User: What surface does this 88-residue minibinder cover on its target, the putative Se/S carrier protein-like domain-containing protein from Eubacteriales?

Target: MKNYILFPSYNEGLRLSSLLNEEGIKHTIAPTPRQLSTCCGMSIIYKDEDEDKIKKIVEDYKIGVIGFYTV

Starting binder: MNLLNLSVKEAKEYFDQIFEYFEEMMEDDGFDEEEFEDFFFEIARELMGDGMNDEDFKEIMEFLKKKFDDLGIDSAPFMKELLKLRKQ

Modelled complex:
Amino acid sequence: MKNYILFPSYNEGLRLSSLLNEEGIKHTIAPTPRQLSTCCGMSIIYKDEDEDKIKKIVEDYKIGVIGFYTV
Amino acid sequence: MNLLNLSVKEAKEYFDQIFEYFEEMMEDDGFDEEEFEDFFFEIARELMGDGMNDEDFKEIMEFLKKKFDDLGIDSAPFMKELLKLRKQ
């Protein structure tokens, strides 16, 4: 089971990754799982414990995301 | 937004995260090398495709070659494809 963030574009995904790096939040840039995606092929994998922090960053910086998914 | 005008350090950080995924997925029975290659080159086009000087490009190429070498993967096909980014 892994936690994914999906994005409408690579630009939005890289924007979030940059902010997570600045905050010292560990994450992985990965291909979007086939079962989840008709969108851009990039996703971010993150730890359960960081979800609330990441959602606040997304809200504060108005990062375009499709959603948060666990598969 | 100018996220695509990254410093060499920033580009290396993104690639580190991609290779962390790659290392994890190499142990997976369902790992698709072709899917990873397509994903890698899509990201490389975003990170290295425009606005990067030759010196920085070469530095990132050497960094990537080392990452592949550390995993025991032949880097030559990847380096050949990355050089095509400079043929605009």

Expert: Two binder helices cover a target helix and neighbouring strands, a largely nonpolar patch with polar and positively charged residues around it. All structures and binding effects here are computed, and would take experiments to confirm.

User: Does p.Glu13Gln improve the binder's predicted affinity?

Expert: No, predicted affinity is steady. In the binder's first helix, glutamate and glutamine alike only graze target Asn21, so the charge seems to matter little. The starting design remains the running best.

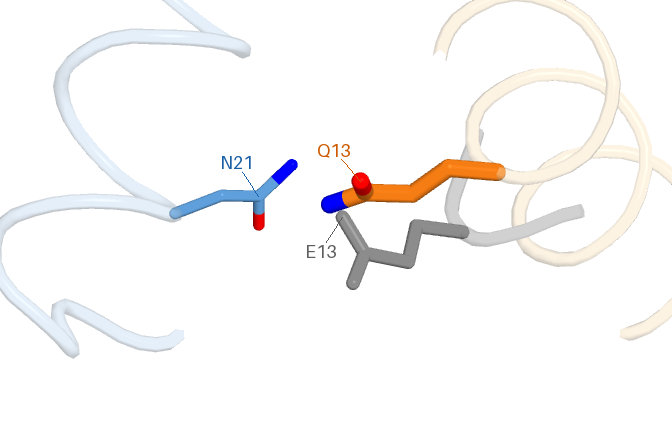
Replacement p.Glu13Gln near target Asn21, with the old side chain gray, the new one orange and the target residue blue. Here and below, any dashes link polar atoms that lie close in one sampled model; the text counts only contacts that most of the models share.

User: Is p.Phe39Leu likely to hurt the interaction?

Expert: No, the modelled interaction stays about the same. From the second helix, leucine keeps phenylalanine's contacts with target Ile29, Ala30, Pro31 and Met42, missing only Gly41. A smaller hydrophobic group apparently suffices, but the candidate is not adopted.

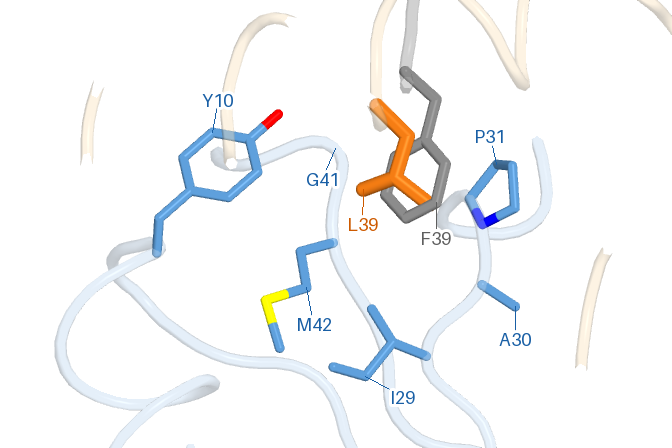
Replacement p.Phe39Leu with target Ile29, Ala30, Pro31, Gly41 and Met42.

User: Rate p.Asp32Pro as positive, negative or null for predicted affinity.

Expert: Null, most likely, in the prediction. The binder's loop loses its salt bridge to target Arg34, and proline finds no lasting contact, suggesting that this pairing contributes little. Asp32 stays.

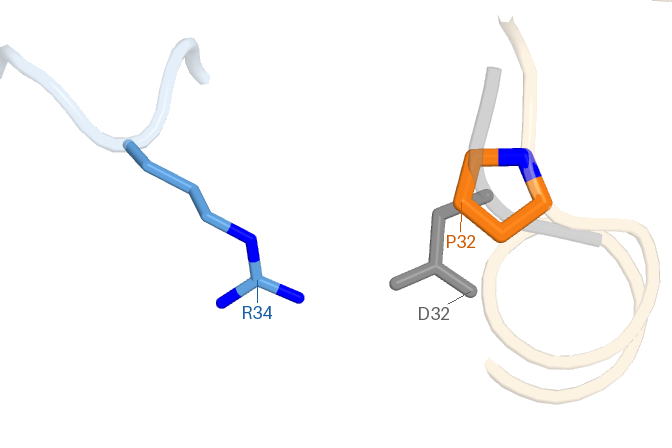
Replacement p.Asp32Pro with target Arg34.

User: Do p.Leu3Ser and p.Tyr14Phe together improve predicted affinity?

Expert: Yes, predicted affinity improves, and both enter the running best. Binder loop position 3 only brushes target Asn11 either way. In the first helix, Phe14 gives up tyrosine's hydrogen bond to the backbone of target Leu14, but still rests against target Leu14, Ser17 and Ile29 and adds Ser18. The ring may settle better without its hydroxyl, though neither replacement is tested alone.

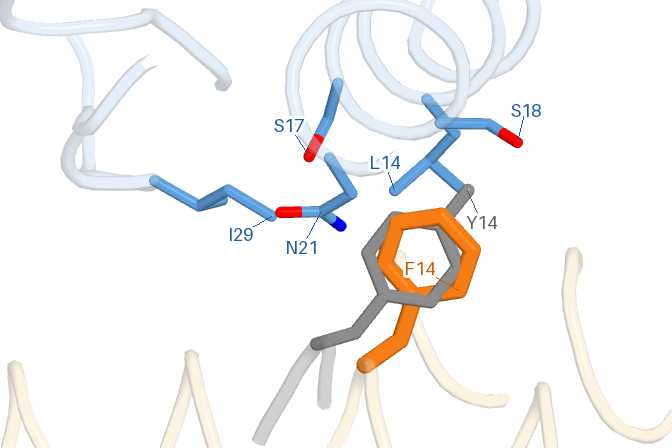
Replacement p.Tyr14Phe with target Leu14, Ser17, Ser18 and Ile29.

User: Would p.Gln17Asn be expected to hurt the interaction?

Expert: No, the computed interaction is about the same, so Gln17 stays. The shorter amide, in the first helix, trades hydrogen bonds to target Asn21 and His27 for ones to the backbone of His27 and Ile29, plausibly an even exchange.

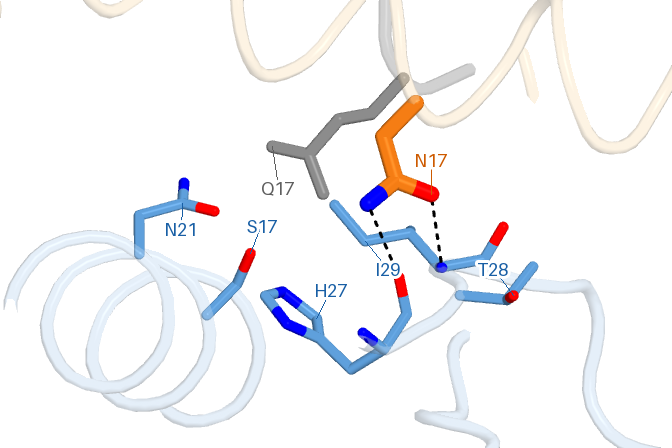
Replacement p.Gln17Asn with target Asn21, His27, Thr28 and Ile29.

User: How does p.Glu42Met rate for predicted affinity?

Expert: Positive, by the prediction, and it is carried forward. In the second helix, glutamate lies against target Tyr10, while methionine reaches both Tyr10 and Gly41. A flexible, uncharged chain probably suits the aromatic surface better. Binder Gln17 also shifts, losing its hydrogen bond to target His27 but settling against His27 and Thr28, with a backbone hydrogen bond to Ile29.

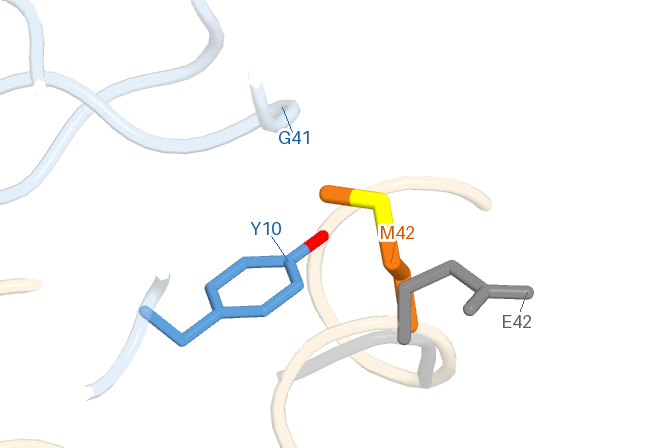
Replacement p.Glu42Met with target Tyr10 and Gly41, the old binder laid onto the new pose.

User: On this running best, does p.Gln17Asn improve predicted affinity?

Expert: No, predicted affinity drops, and glutamine is retained. Asparagine hydrogen-bonds to target Ser17, Asn21 and His27, but loses the Thr28 contact and the backbone bond to Ile29. Binder Tyr21 also leaves target Ile45, and binder Met42 leaves target Gly41. The added hydrogen bonds may not make up for looser packing in this setting.

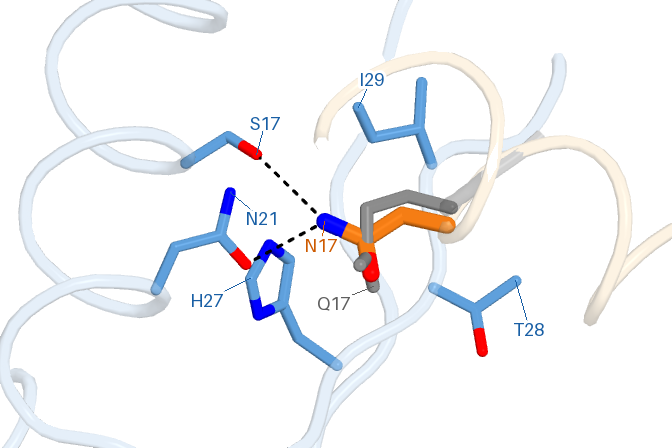
Replacement p.Gln17Asn with target Ser17, Asn21, His27, Thr28 and Ile29.

User: Is p.Glu35Ala likely to hurt the interaction?

Expert: Yes, it is predicted to hurt, so Glu35 stays. This second-helix glutamate only skims target Pro31, and alanine has no stable contact. So small a difference does not explain the loss.

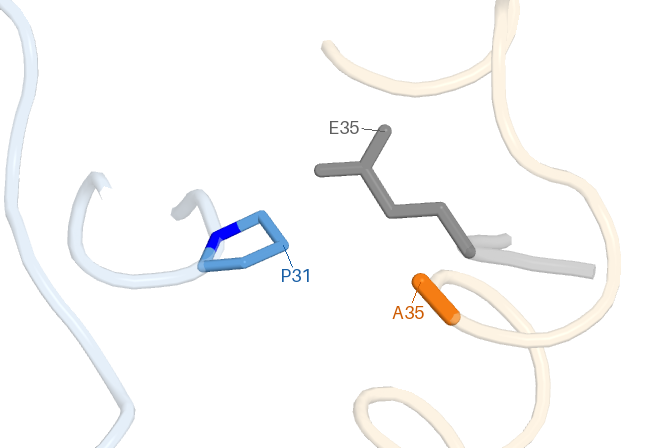
Replacement p.Glu35Ala with target Pro31.

User: Rate p.Phe22Tyr for predicted affinity.

Expert: Positive, as modelled, and it joins the running best. Neither ring at this first-helix position holds a contact with the target, so the effect may be indirect. Elsewhere, binder Glu24 and Glu35 gain salt bridges to target Lys26 and Arg34 respectively, and binder Met25 meets target Lys2.

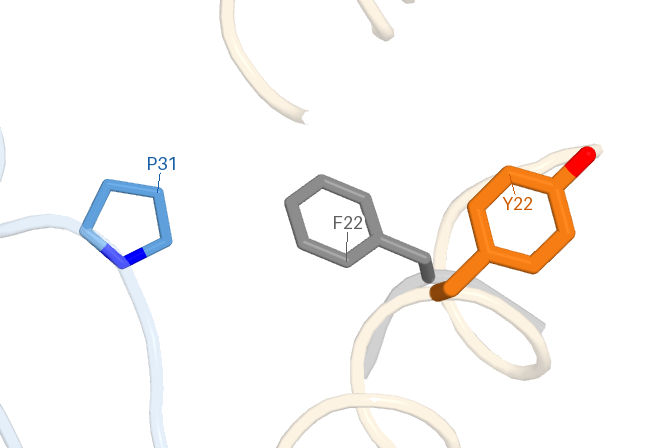
Replacement p.Phe22Tyr with target Pro31.

User: Does p.Phe39Asn improve predicted affinity?

Expert: No, predicted affinity drops sharply, and the candidate cannot be placed reliably on the target. Binder Phe39, which is kept, covers target Ile29, Ala30, Pro31 and Met42. Since leucine is tolerated, the likely problem is putting a polar amide on a patch that needs hydrophobic cover.

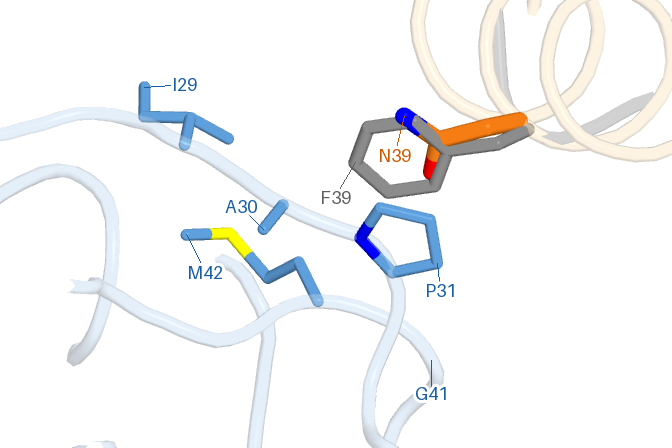
Replacement p.Phe39Asn laid onto the earlier design's pose, with target Ile29, Ala30, Pro31 and Met42.

User: Is p.Leu6Phe likely to hurt the interaction?

Expert: No, it is predicted to help, and it is adopted. Leucine in this binder loop has no lasting target contact, whereas phenylalanine lies against target Leu14 and Arg15. Binder Glu10 also gains a hydrogen bond to target Ser18. The benefit could come from these contacts or from a change in how the loop sits.

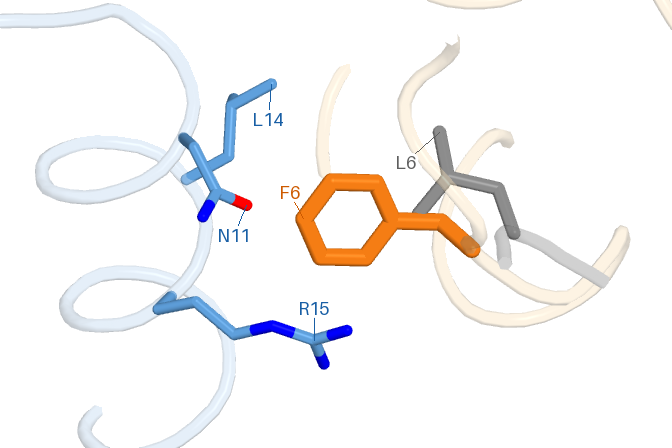
Replacement p.Leu6Phe with target Asn11, Leu14 and Arg15.

User: Rate p.Gln17Asn, p.Ile18Val and p.Met25Glu together for predicted affinity.

Expert: Positive, the prediction says, and all three first-helix replacements are kept. Binder Asn17 adds hydrogen bonds to target Ser17 and His27 while preserving glutamine's contacts, including the backbone bond to Ile29. Binder Val18 touches target Ile29 as isoleucine does, and binder Glu25 turns simple contact with target Lys2 into a salt bridge. None can take the credit alone, and asparagine's value appears to depend on its neighbours.

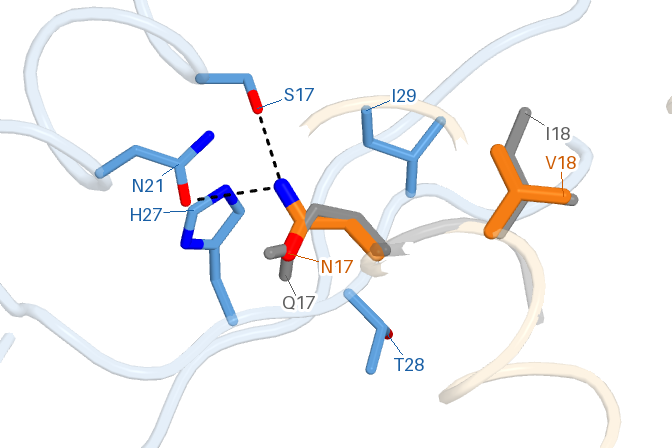
Replacements p.Gln17Asn and p.Ile18Val with target Ser17, Asn21, His27, Thr28 and Ile29.

User: Do p.Phe14Ile and p.Glu46Ala improve predicted affinity?

Expert: No, predicted affinity falls, and neither is kept. Binder Ile14 holds target Leu14 but loses Ser17, Ser18 and Ile29. In the second helix, Ala46 gives up glutamate's contact with target Tyr10 and only grazes Leu14. Either loss could be responsible.

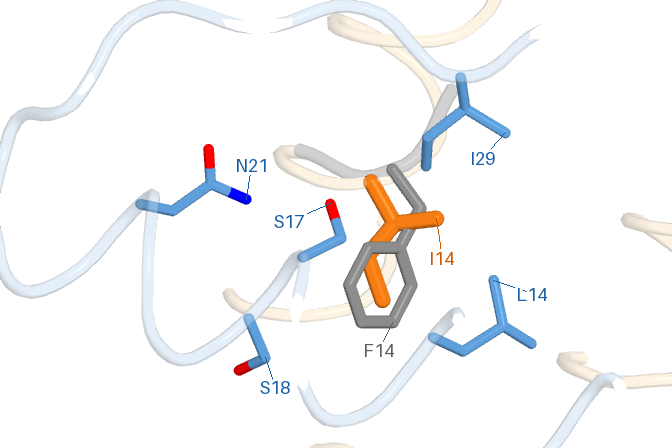
Replacement p.Phe14Ile with target Leu14, Ser17, Ser18 and Ile29.

User: Is p.Phe14Ile alone likely to hurt the interaction?

Expert: Yes, it is expected to hurt, so Phe14 stays. Isoleucine again reaches only target Leu14, and new contacts with that residue from binder Ile43, Glu46 and Leu47 do not compensate. Spanning from the target's helix to its strand seems to take an aromatic ring's reach.

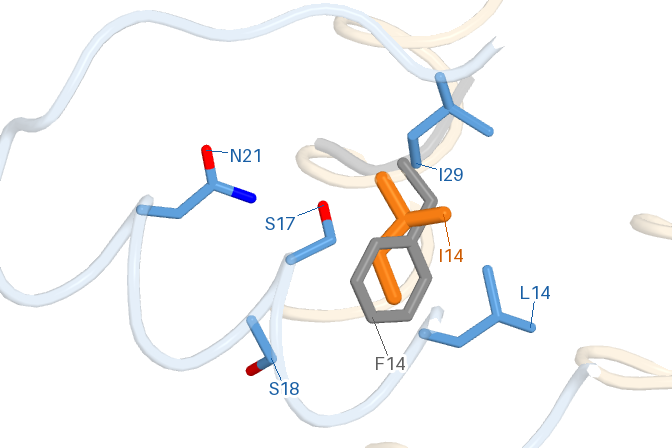
Replacement p.Phe14Ile alone, with target Leu14, Ser17, Ser18 and Ile29.

User: How do p.Phe6Glu, p.Glu10Lys and p.Glu25Ile together rate for predicted affinity?

Expert: Negative, as computed, so the running best stands. Binder position 6 leaves target Leu14, position 10 loses its hydrogen bond to target Ser18, and position 25 loses its salt bridge to target Lys2. Removing the like-charge pairing of binder Glu10 with target Glu22 apparently cannot offset this, though the individual effects are unresolved.

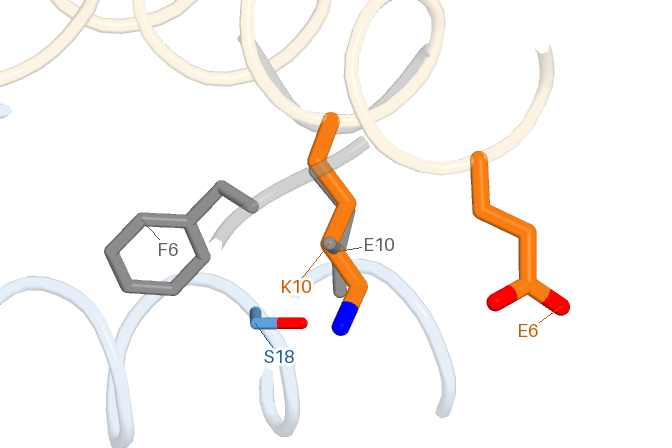
Replacements p.Phe6Glu and p.Glu10Lys with target Ser18, the old binder laid onto the new pose.

User: Are p.Leu4Phe, p.Asn17Asp and p.Glu25Leu likely to hurt the interaction?

Expert: Yes, the predicted harm is large, and none is kept. Binder loop position 4 touches target Asn11 either way. Binder Asp17 loses all of asparagine's hydrogen bonds and retains only contact with target Ile29, while binder Leu25 cannot pair with target Lys2. Aspartate's lack of a side-chain hydrogen-bond donor may matter, but this candidate does not isolate it.

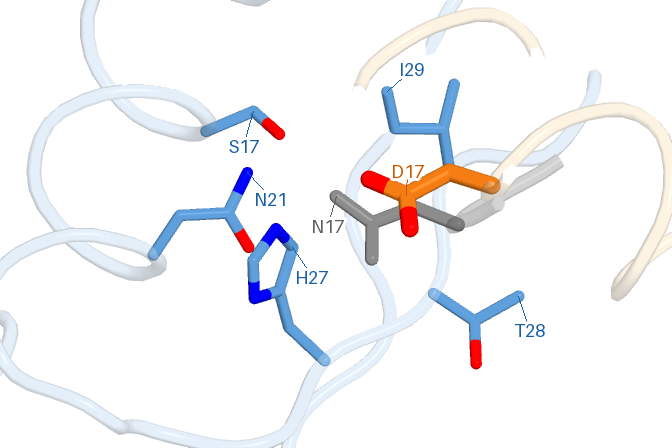
Replacement p.Asn17Asp with target Ser17, Asn21, His27 and Ile29.

User: Rate p.Glu13Thr with p.Tyr21Glu for predicted affinity.

Expert: Strongly negative in the prediction, so both are dropped. Binder position 13 meets target Asn21 before and after. In the first helix, Tyr21 covers target Thr28, Ala30, Pro31 and Ile45; glutamate loses the last two, while gaining a salt bridge to target Lys2 and a hydrogen bond to Thr28. Salt bridges to target Lys26 and Arg34 also disappear. Losing the ring's nonpolar cover is a plausible cause, though untested alone.

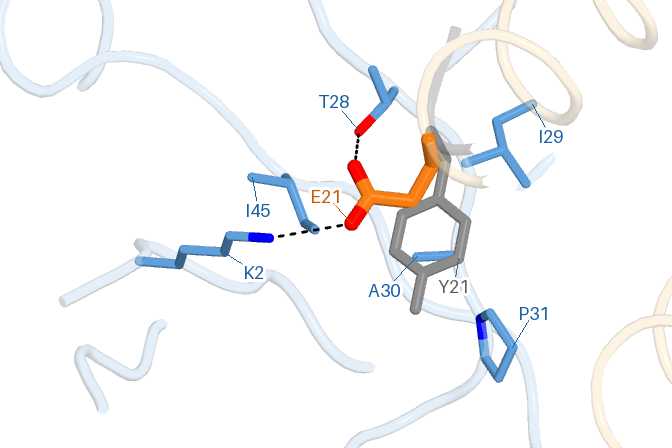
Replacement p.Tyr21Glu with target Lys2, Thr28, Ala30, Pro31 and Ile45.

User: Does p.Phe6Pro improve predicted affinity?

Expert: No, predicted affinity holds steady, and Phe6 stays. Proline gives up the contact with target Leu14, and binder Glu10 loses its hydrogen bond to target Ser18. Those contacts therefore seem dispensable here, and do not fully explain phenylalanine's earlier advantage over leucine.

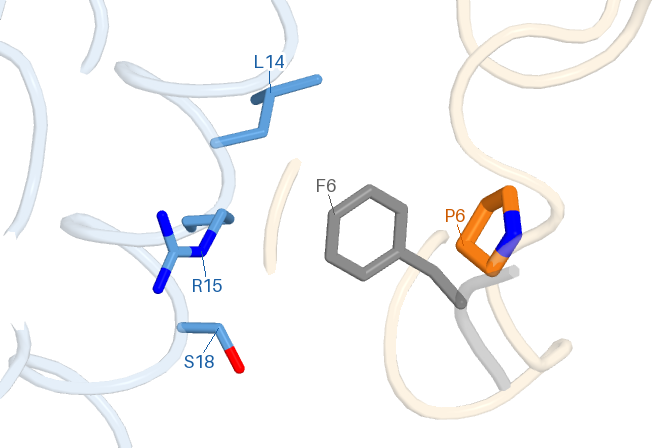
Replacement p.Phe6Pro with target Leu14, Arg15 and Ser18.

User: Which design is best overall, and what does this target want from a binder?

Expert: The best carries p.Leu3Ser, p.Leu6Phe, p.Tyr14Phe, p.Gln17Asn, p.Ile18Val, p.Phe22Tyr, p.Met25Glu and p.Glu42Met. It is predicted to bind far better than the start, with a confidently modelled interface.

Final binder: MNSLNFSVKEAKEFFDNVFEYYEEEMEDDGFDEEEFEDFFFMIARELMGDGMNDEDFKEIMEFLKKKFDDLGIDSAPFMKELLKLRKQ

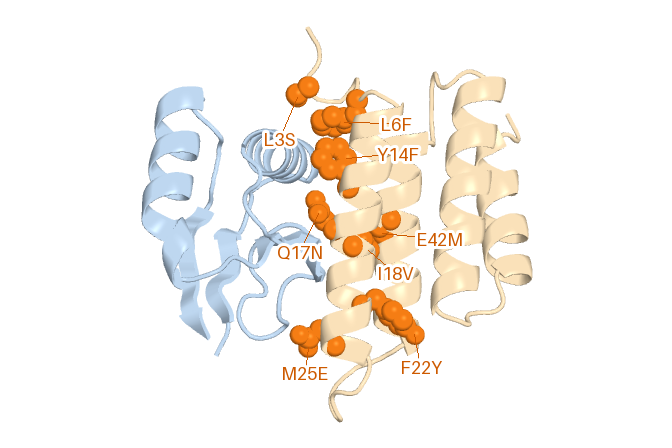
The whole final complex, with the target pale blue, the binder pale orange and side chains that differ from the start as orange spheres.

The predictions favor a hydrophobic centre. That means an aromatic ring at binder position 14 spanning target Leu14 and Ile29, phenylalanine or leucine at binder 39 over target Ile29 to Pro31, methionine at binder 42 against target Tyr10, and probably tyrosine at binder 21 reaching target Pro31 and Ile45.

Around that centre, they favor a neutral amide at binder 17, its best length depending on context, and glutamates facing target Lys2, Lys26 and Arg34, although not every salt bridge matters. Tyrosine at binder 22 seems to help indirectly, and binder 6 accepts phenylalanine or proline.

They argue against asparagine at binder 39, isoleucine at 14 and alanine at 35. From combined replacements only, they also caution against acidic residues at binder 17 or 21, and against trading binder Glu25 for a hydrophobic side chain.